# Shaping a minibinder against ribonuclease VapC

This site on ribonuclease VapC from Brevundimonas mixes greasy side chains, charged groups and a stretch of loop backbone. A binder has to cover the greasy parts without cutting the polar ones off from both water and bonding partners. The structures and binding outcomes described here all come from computer prediction, and none has been measured.

Target sequence: MSRADARLVSRFDGPYPRRSRSVSAVFDASVVVKWFIDDPLADAAIEARKIHGSAVAPDLMLIEAANVFRRYVVRGELEASSATENLSVIPQVVDLADHRELISEAFDLACDLNHSMTDCLYAVMARRRGLPLVTADAKLARKLHAVRDMDVRLLSSPEI

Starting binder, a helical protein of 63 residues: NIDFETRNKFIEEFAKGVKLYKRKLEEAKGDEEKEKKIFRTFKKFLKFFKRLLDEEEIKEALN

Predicted complex (target, then binder):
Amino acid sequence: MSRADARLVSRFDGPYPRRSRSVSAVFDASVVVKWFIDDPLADAAIEARKIHGSAVAPDLMLIEAANVFRRYVVRGELEASSATENLSVIPQVVDLADHRELISEAFDLACDLNHSMTDCLYAVMARRRGLPLVTADAKLARKLHAVRDMDVRLLSSPEI
Amino acid sequence: NIDFETRNKFIEEFAKGVKLYKRKLEEAKGDEEKEKKIFRTFKKFLKFFKRLLDEEEIKEALN
Repeated sequence: MSRADARLVSRFDGPYPRRSRSVSAVFDASVVVKWFIDDPLADAAIEARKIHGSAVAPDLMLIEAANVFRRYVVRGELEASSATENLSVIPQVVDLADHRELISEAFDLACDLNHSMTDCLYAVMARRRGLPLVTADAKLARKLHAVRDMDVRLLSSPEI
Repeated sequence: NIDFETRNKFIEEFAKGVKLYKRKLEEAKGDEEKEKKIFRTFKKFLKFFKRLLDEEEIKEALN
């Protein structure tokens, strides 16, 4: 009987690896910055952090966060000293890993999705580690929904 | 709300950061401007973890 016994479905859609599922997640800059600024999704970003014991990201996330804070500073929405303090704290609350070994796979994914290379680095890190990706980017989440072996969690308000 | 394993990871990461900030303050000893910047950054670090941990968990991890 090739009508799916649970064995085939279980190997693809079965439980995530226990050591990584409830403990860690990959967070992109769109979420991490919301831990430090006033934002309609700030509370949701903290709640998403509380679900996972550690936060992981490719190290380029810090550069992306810096660009977000720079825009807030230029708009008068964040003090420049506060922005530099935020950037100093982020490496202590997110485990930043080298993005360079992800480049080749991220490039293939970016071409397949016709989506930015940098966003695909987060997705590839999450996929390689068997971790969910938490993002506030609805376009990225939508594109990743069709990708096998991706666990994407879009930040939304209010969180249930 | 937060399971025991996740809470322990938060405590571990908080304690690691406290160690780091203590070391940074010792290295900056005598440099008033640097000490103030490190302390302000530590207060932001602490504020972040106060949103994840309760007061008793913070106190325990500072020991």

Each step makes one or two swaps in the working design, meaning the best so far, and is compared with it.

## Step 1: K44Y and F48W

On binder helix 2, Lys44 hydrogen-bonds to target Ser82 and Asn86, while Phe48 rests against target Trp35, Ile46 and Val93. Would these swaps change predicted binding?

Result: Yes, it is much weaker. The variant has no reliable placement, so both swaps are dropped. Lost hydrogen bonds or crowding by larger rings could be responsible.

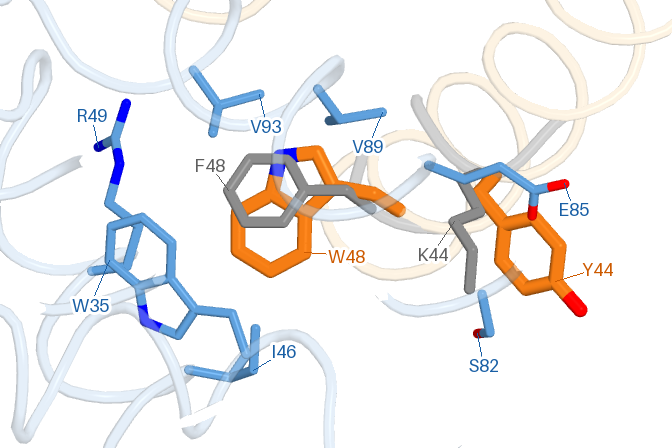
K44Y and F48W overlaid on the earlier pose near target Trp35, Ile46 and Ser82, with old side chains gray, new ones orange and target residues blue. Throughout, dashed lines are the polar contacts of just the one model drawn; a bond that most other predictions lack is treated as absent in the text.

## Step 2: R51Y

Binder Arg51, on helix 2, hydrogen-bonds to the backbone of target Trp35, forms a salt bridge with Asp43 and touches Ile46. Going by the prediction, would you regret ordering R51Y?

Result: Probably, since computed binding gets far worse. No dependable binding arrangement emerges, and Arg51 stays. Tyrosine's broad, rigid ring may fit poorly here.

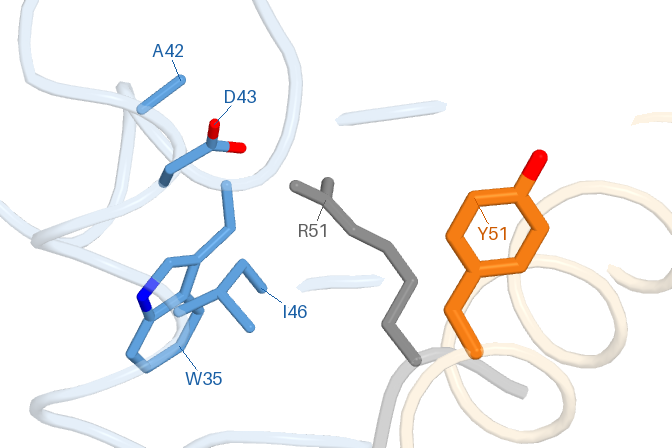
R51Y overlaid on the earlier pose near target Trp35, Asp43 and Ile46.

## Step 3: E13D and F48L

Binder Glu13, on helix 1, forms a salt bridge with target Arg49. Binder Phe48 covers target Trp35, Ile46 and Val93. Is the variant expected to bind more or less avidly?

Result: Less avidly, it seems, and neither swap is kept. Asp13 only grazes target Arg49 and Gln92, while Leu48 meets target Phe36 and Val93 but leaves Trp35 and Ile46. Either smaller side chain may lack the necessary reach.

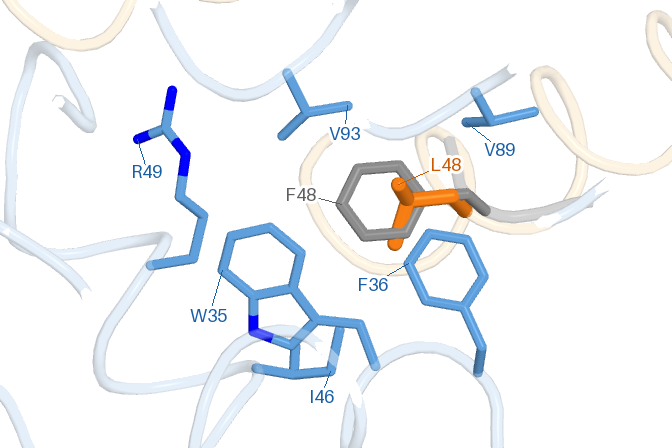
F48L beside target Trp35, Phe36, Ile46 and Val93.

## Step 4: R40Y and L52R

On binder helix 2, Arg40 pairs with the charge of target Glu85, and Leu52 lies against target Arg49 and Lys50. What is the computed verdict?

Result: Strongly detrimental. The binder's position becomes uncertain, and the pair is discarded. Tyrosine cannot keep the salt bridge, and the new arginine would face positive target residues, so either could contribute.

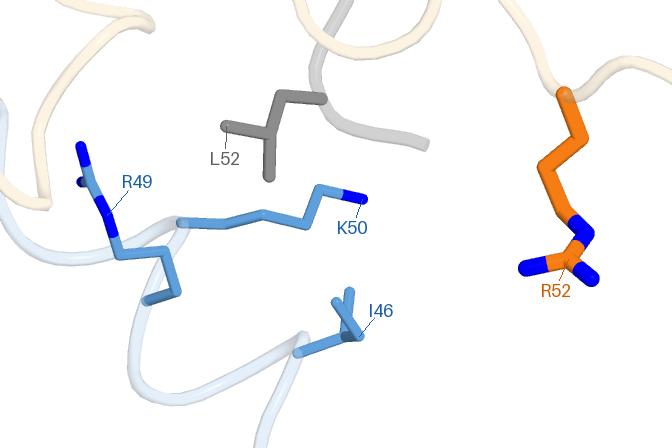
L52R overlaid on the earlier pose near target Ile46, Arg49 and Lys50.

## Step 5: F10L and L52E

Binder Phe10, on helix 1, touches target Arg49, Lys50, His52 and Gly53. Binder Leu52 also meets Arg49 and Lys50. Is predicted binding stronger or weaker after these swaps?

Result: Much weaker, with no trustworthy placement, so both are dropped. Glutamate might seem suited to positive neighbours, but leucine may be covering their hydrocarbon stems. Losing the ring at binder position 10 could matter as well.

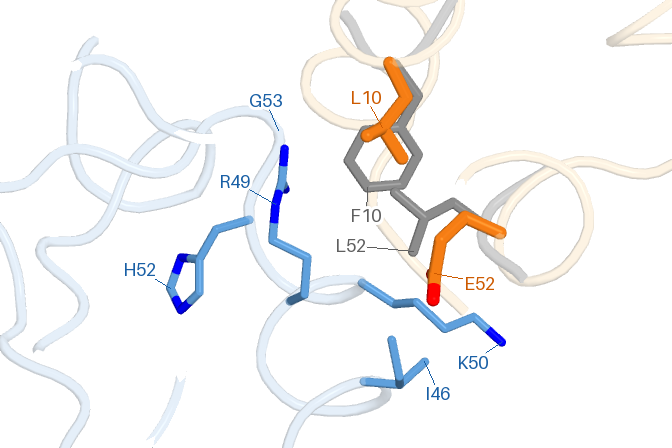
F10L and L52E overlaid on the earlier pose near target Arg49, Lys50, His52 and Gly53.

## Step 6: T41V and R51H

Binder Thr41, on helix 2, touches target Ser88, and binder Arg51 engages target Trp35, Asp43 and Ile46. Would this variant be expected to bind any differently?

Result: Yes, more strongly, and both swaps enter the working design. Val41 contacts target Glu85 as well as Ser88. His51 keeps only target Ile46, and binder Phe10 loses target Arg49. Arginine's polar links appear dispensable in this pairing. A better fit of compact side chains may explain the gain, though neither swap can be credited alone.

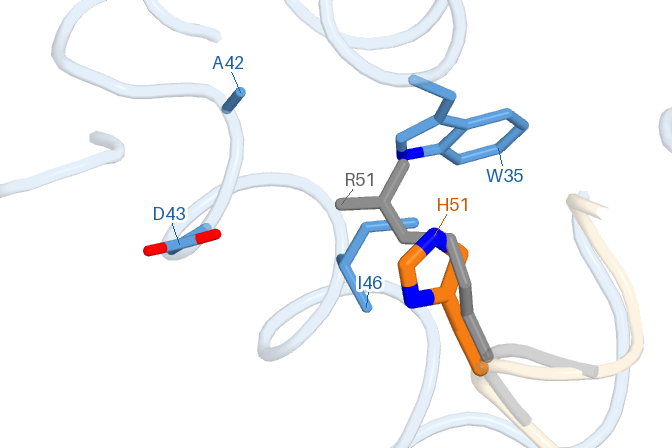
R51H beside target Trp35, Asp43 and Ile46.

## Step 7: T6V

Binder Thr6, on helix 1, now only brushes target Ser22, Lys50, His52 and Gly53. Would the prediction make you regret ordering T6V?

Result: No, computed binding improves, and the swap is kept. Val6 settles against target His52 and Gly53. Binder Asp3 gains a salt bridge with target Arg21, and binder Glu5 and Lys9 reach target Val23, although helix 2 loses contacts with target Ser82, Val93 and Ile46. Replacing a hydroxyl with a methyl probably lets helix 1 sit more snugly against the loops.

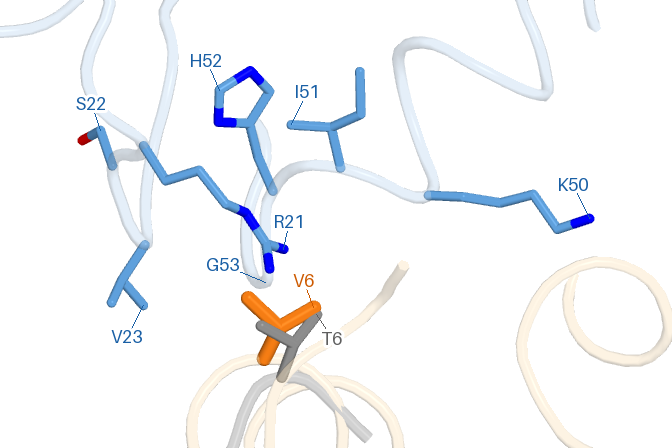
T6V beside target Val23, His52 and Gly53.

## Step 8: V41R and F45I

On binder helix 2, Val41 touches target Glu85 and Ser88, and Phe45 touches target Gln92. Does the modelled variant bind more or less avidly?

Result: Far less avidly, it seems. It cannot be placed with confidence and is set aside. Arginine may be too long despite the nearby negative charge, or isoleucine's branch close to the backbone may fit poorly.

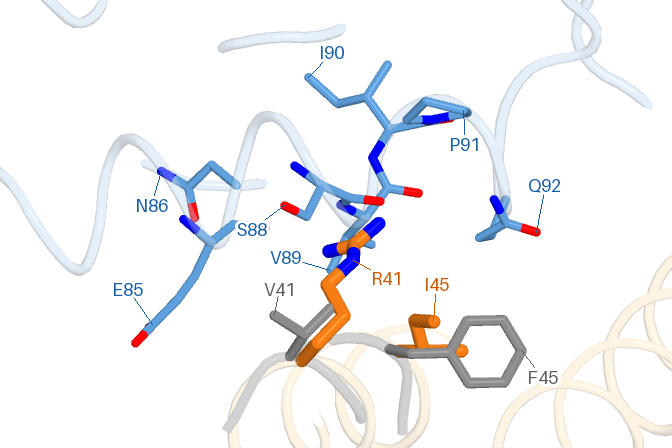
V41R and F45I overlaid on the earlier pose near target Glu85, Ser88 and Gln92.

## Step 9: D3P and Y21T

On binder helix 1, Asp3 forms a salt bridge with target Arg21, and Tyr21 leans on target Gln92. What verdict does the prediction give?

Result: Neutral, so the working design stands. Neither new residue holds a lasting contact, while binder Lys44 regains packing with target Ser82, and binder Phe45 with target Val89 and Val93. The lost contacts may be minor, or offset by these gains.

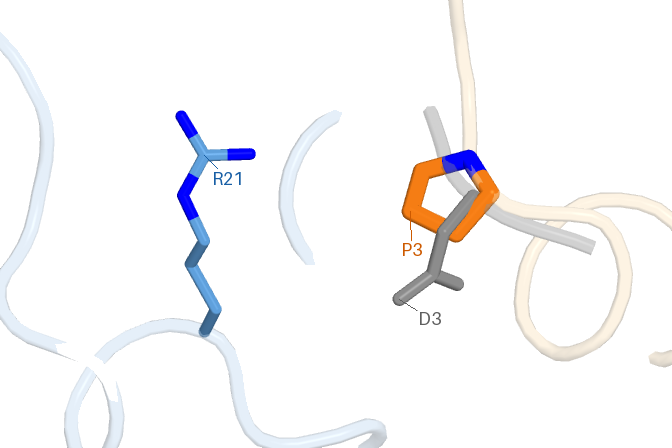
D3P beside target Arg21.

## Step 10: I2V and V6I

On binder helix 1, Ile2 skims target Arg21, and Val6 rests on target His52 and Gly53. Which word fits the variant's predicted binding, stronger or weaker?

Result: Neither; it is about equal, and the swaps are not kept. Val2 contacts target Arg21, Ile6 adds target Val23, and binder Phe45 regains target Val93, but binder Asp3 loses its salt bridge. These changes may cancel.

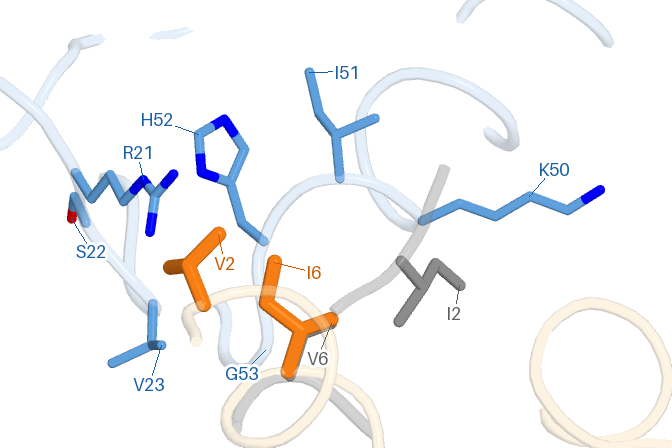
V6I and I2V beside target Arg21, Val23, His52 and Gly53.

## Step 11: E13L

Binder Glu13 still pairs with target Arg49. Would leucine here alter computed binding?

Result: Yes, it becomes much weaker, with no reliable docking position, and Glu13 stays. Together with the aspartate variant, this suggests that the position needs both a negative charge and enough length to reach the arginine.

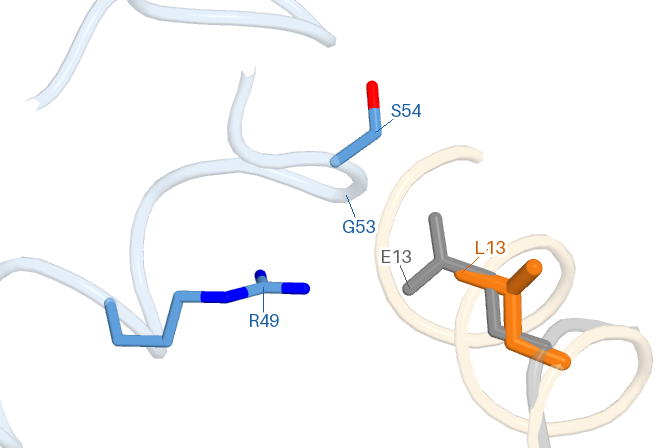
E13L overlaid on the earlier pose near target Arg49, Gly53 and Ser54.

## Step 12: F10H and F45L

Binder Phe10 lies against target Lys50, His52 and Gly53, and binder Phe45 against target Gln92. Is this pair an order to regret, judging by predicted binding?

Result: No, it improves, and both swaps join the working design. His10 hydrogen-bonds to the backbone of target Lys50 and His52 while still touching Lys50 and Gly53. Leu45 only grazes target Val89, Gln92 and Val93. Binder Phe49 reaches target Val93 and binder Lys44 regains packing with target Ser82, while binder Tyr21 and Leu52 lose target Gln92 and Arg49, respectively. A ring that also satisfies backbone polar groups plausibly helps, but its effect cannot be separated from that of F45L.

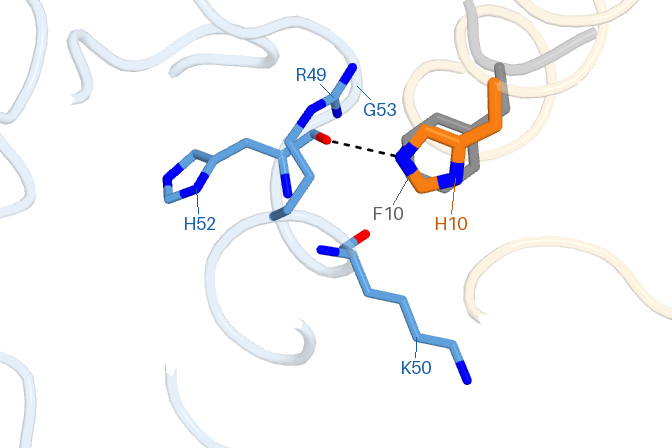
F10H beside target Lys50, His52 and Gly53.

## Step 13: V6T and H10S

Binder Val6 covers target Ile51, His52 and Gly53, and binder His10 bonds to the backbone of target Lys50 and His52. Should we expect more or less avid binding?

Result: Less avid, by the prediction, so both swaps are dropped. Thr6 retains only target His52, and Ser10 bonds to the backbone of target Gly53 instead. Binder Ile2 shifts from target Ser22 toward Lys50 and Ile51. The small polar replacements probably cover this surface less well.

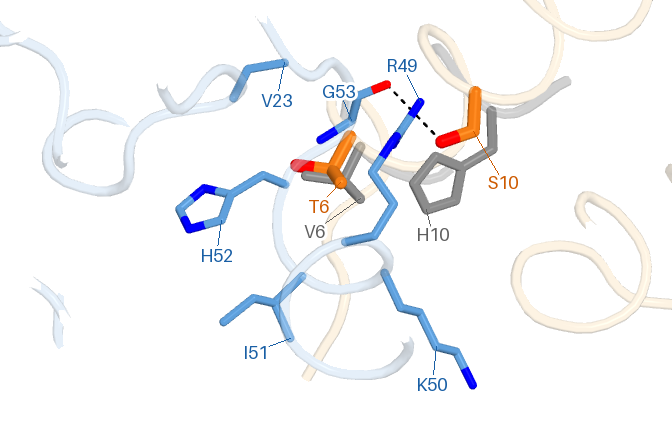
V6T and H10S beside target Lys50, Ile51, His52 and Gly53.

## Step 14: K59E

Binder Lys59, on helix 3, has no persistent contact with the target. What is the computed verdict on reversing its charge?

Result: Neutral, and Lys59 stays. Glu59 holds no contact either, and is probably too distant to matter.

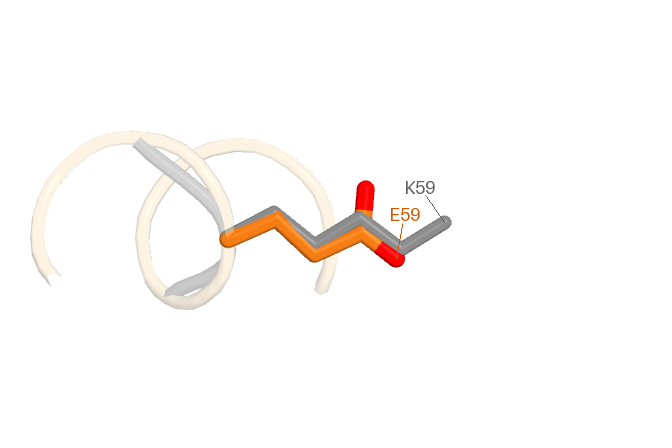
K59E, with no target residue near enough to draw.

## Step 15: K9L

Binder Lys9, on helix 1, lies along target Val23 and Gly53. Is modelled binding stronger or weaker with leucine?

Result: Neither; it is about equal, so Lys9 remains. Leu9 touches only target Gly53, suggesting that lysine's charge and extra reach add little.

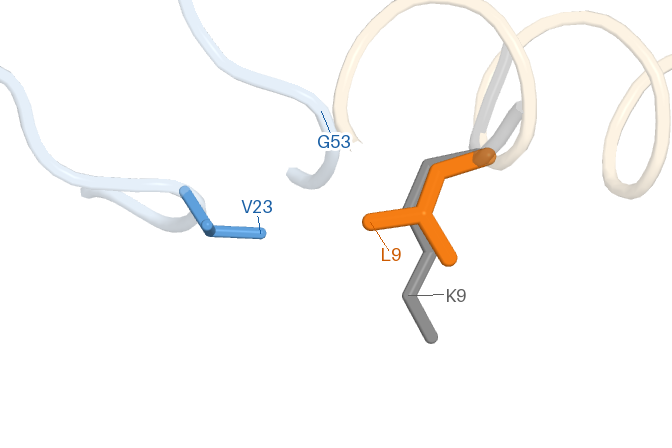
K9L beside target Val23 and Gly53.

## Step 16: I2V

Binder Ile2 now contacts target Arg21, Ser22 and Val23. Would shortening it to valine change predicted binding?

Result: No, essentially not, and Ile2 stays. Val2 keeps only target Arg21, so the other contacts at this edge seem to contribute little.

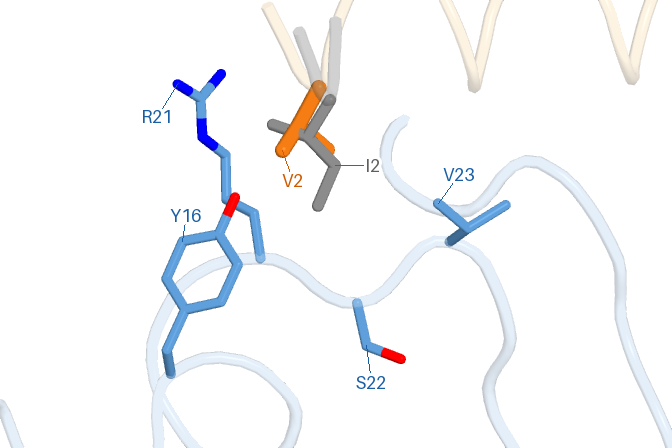
I2V beside target Arg21, Ser22 and Val23.

## The resulting design

The best design carries T6V, F10H, T41V, F45L and R51H, and is predicted to bind far better than the start, with a confidently modelled interface.

Final sequence: NIDFEVRNKHIEEFAKGVKLYKRKLEEAKGDEEKEKKIFRVFKKLLKFFKHLLDEEEIKEALN

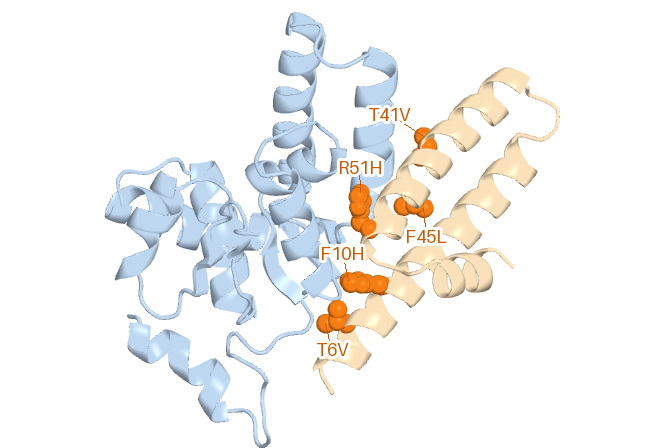
The final complex, with the target pale blue, the binder pale orange and side chains that differ from the start as orange spheres.

## What this target wants from a binder

On binder helix 1, the predictions favor valine over threonine at position 6, against target His52 and Gly53, with isoleucine apparently tolerated. They also favor glutamate at 13, reaching target Arg49. Single swaps support both preferences. Histidine at binder position 10 offers a ring and hydrogen bonds to the target backbone, though its support comes from paired swaps.

On binder helix 2, the favored design keeps Arg40 opposite target Glu85, Lys44 bonded to target Ser82 and Asn86, and Phe48 on the greasy patch of target Trp35, Ile46 and Val93, assisted by binder Phe49. It places moderately sized side chains nearby: Val41, Leu45 and His51.

The predictions argue directly against leucine at binder position 13 and tyrosine at 51. Paired swaps also suggest caution with tyrosine at 40 or 44, arginine at 41, isoleucine at 45, resizing Phe48, a charge at 52, or losing the ring at 10. Binder positions 2, 3, 9, 21 and 59 tolerate the swaps tried, with little change in predicted binding.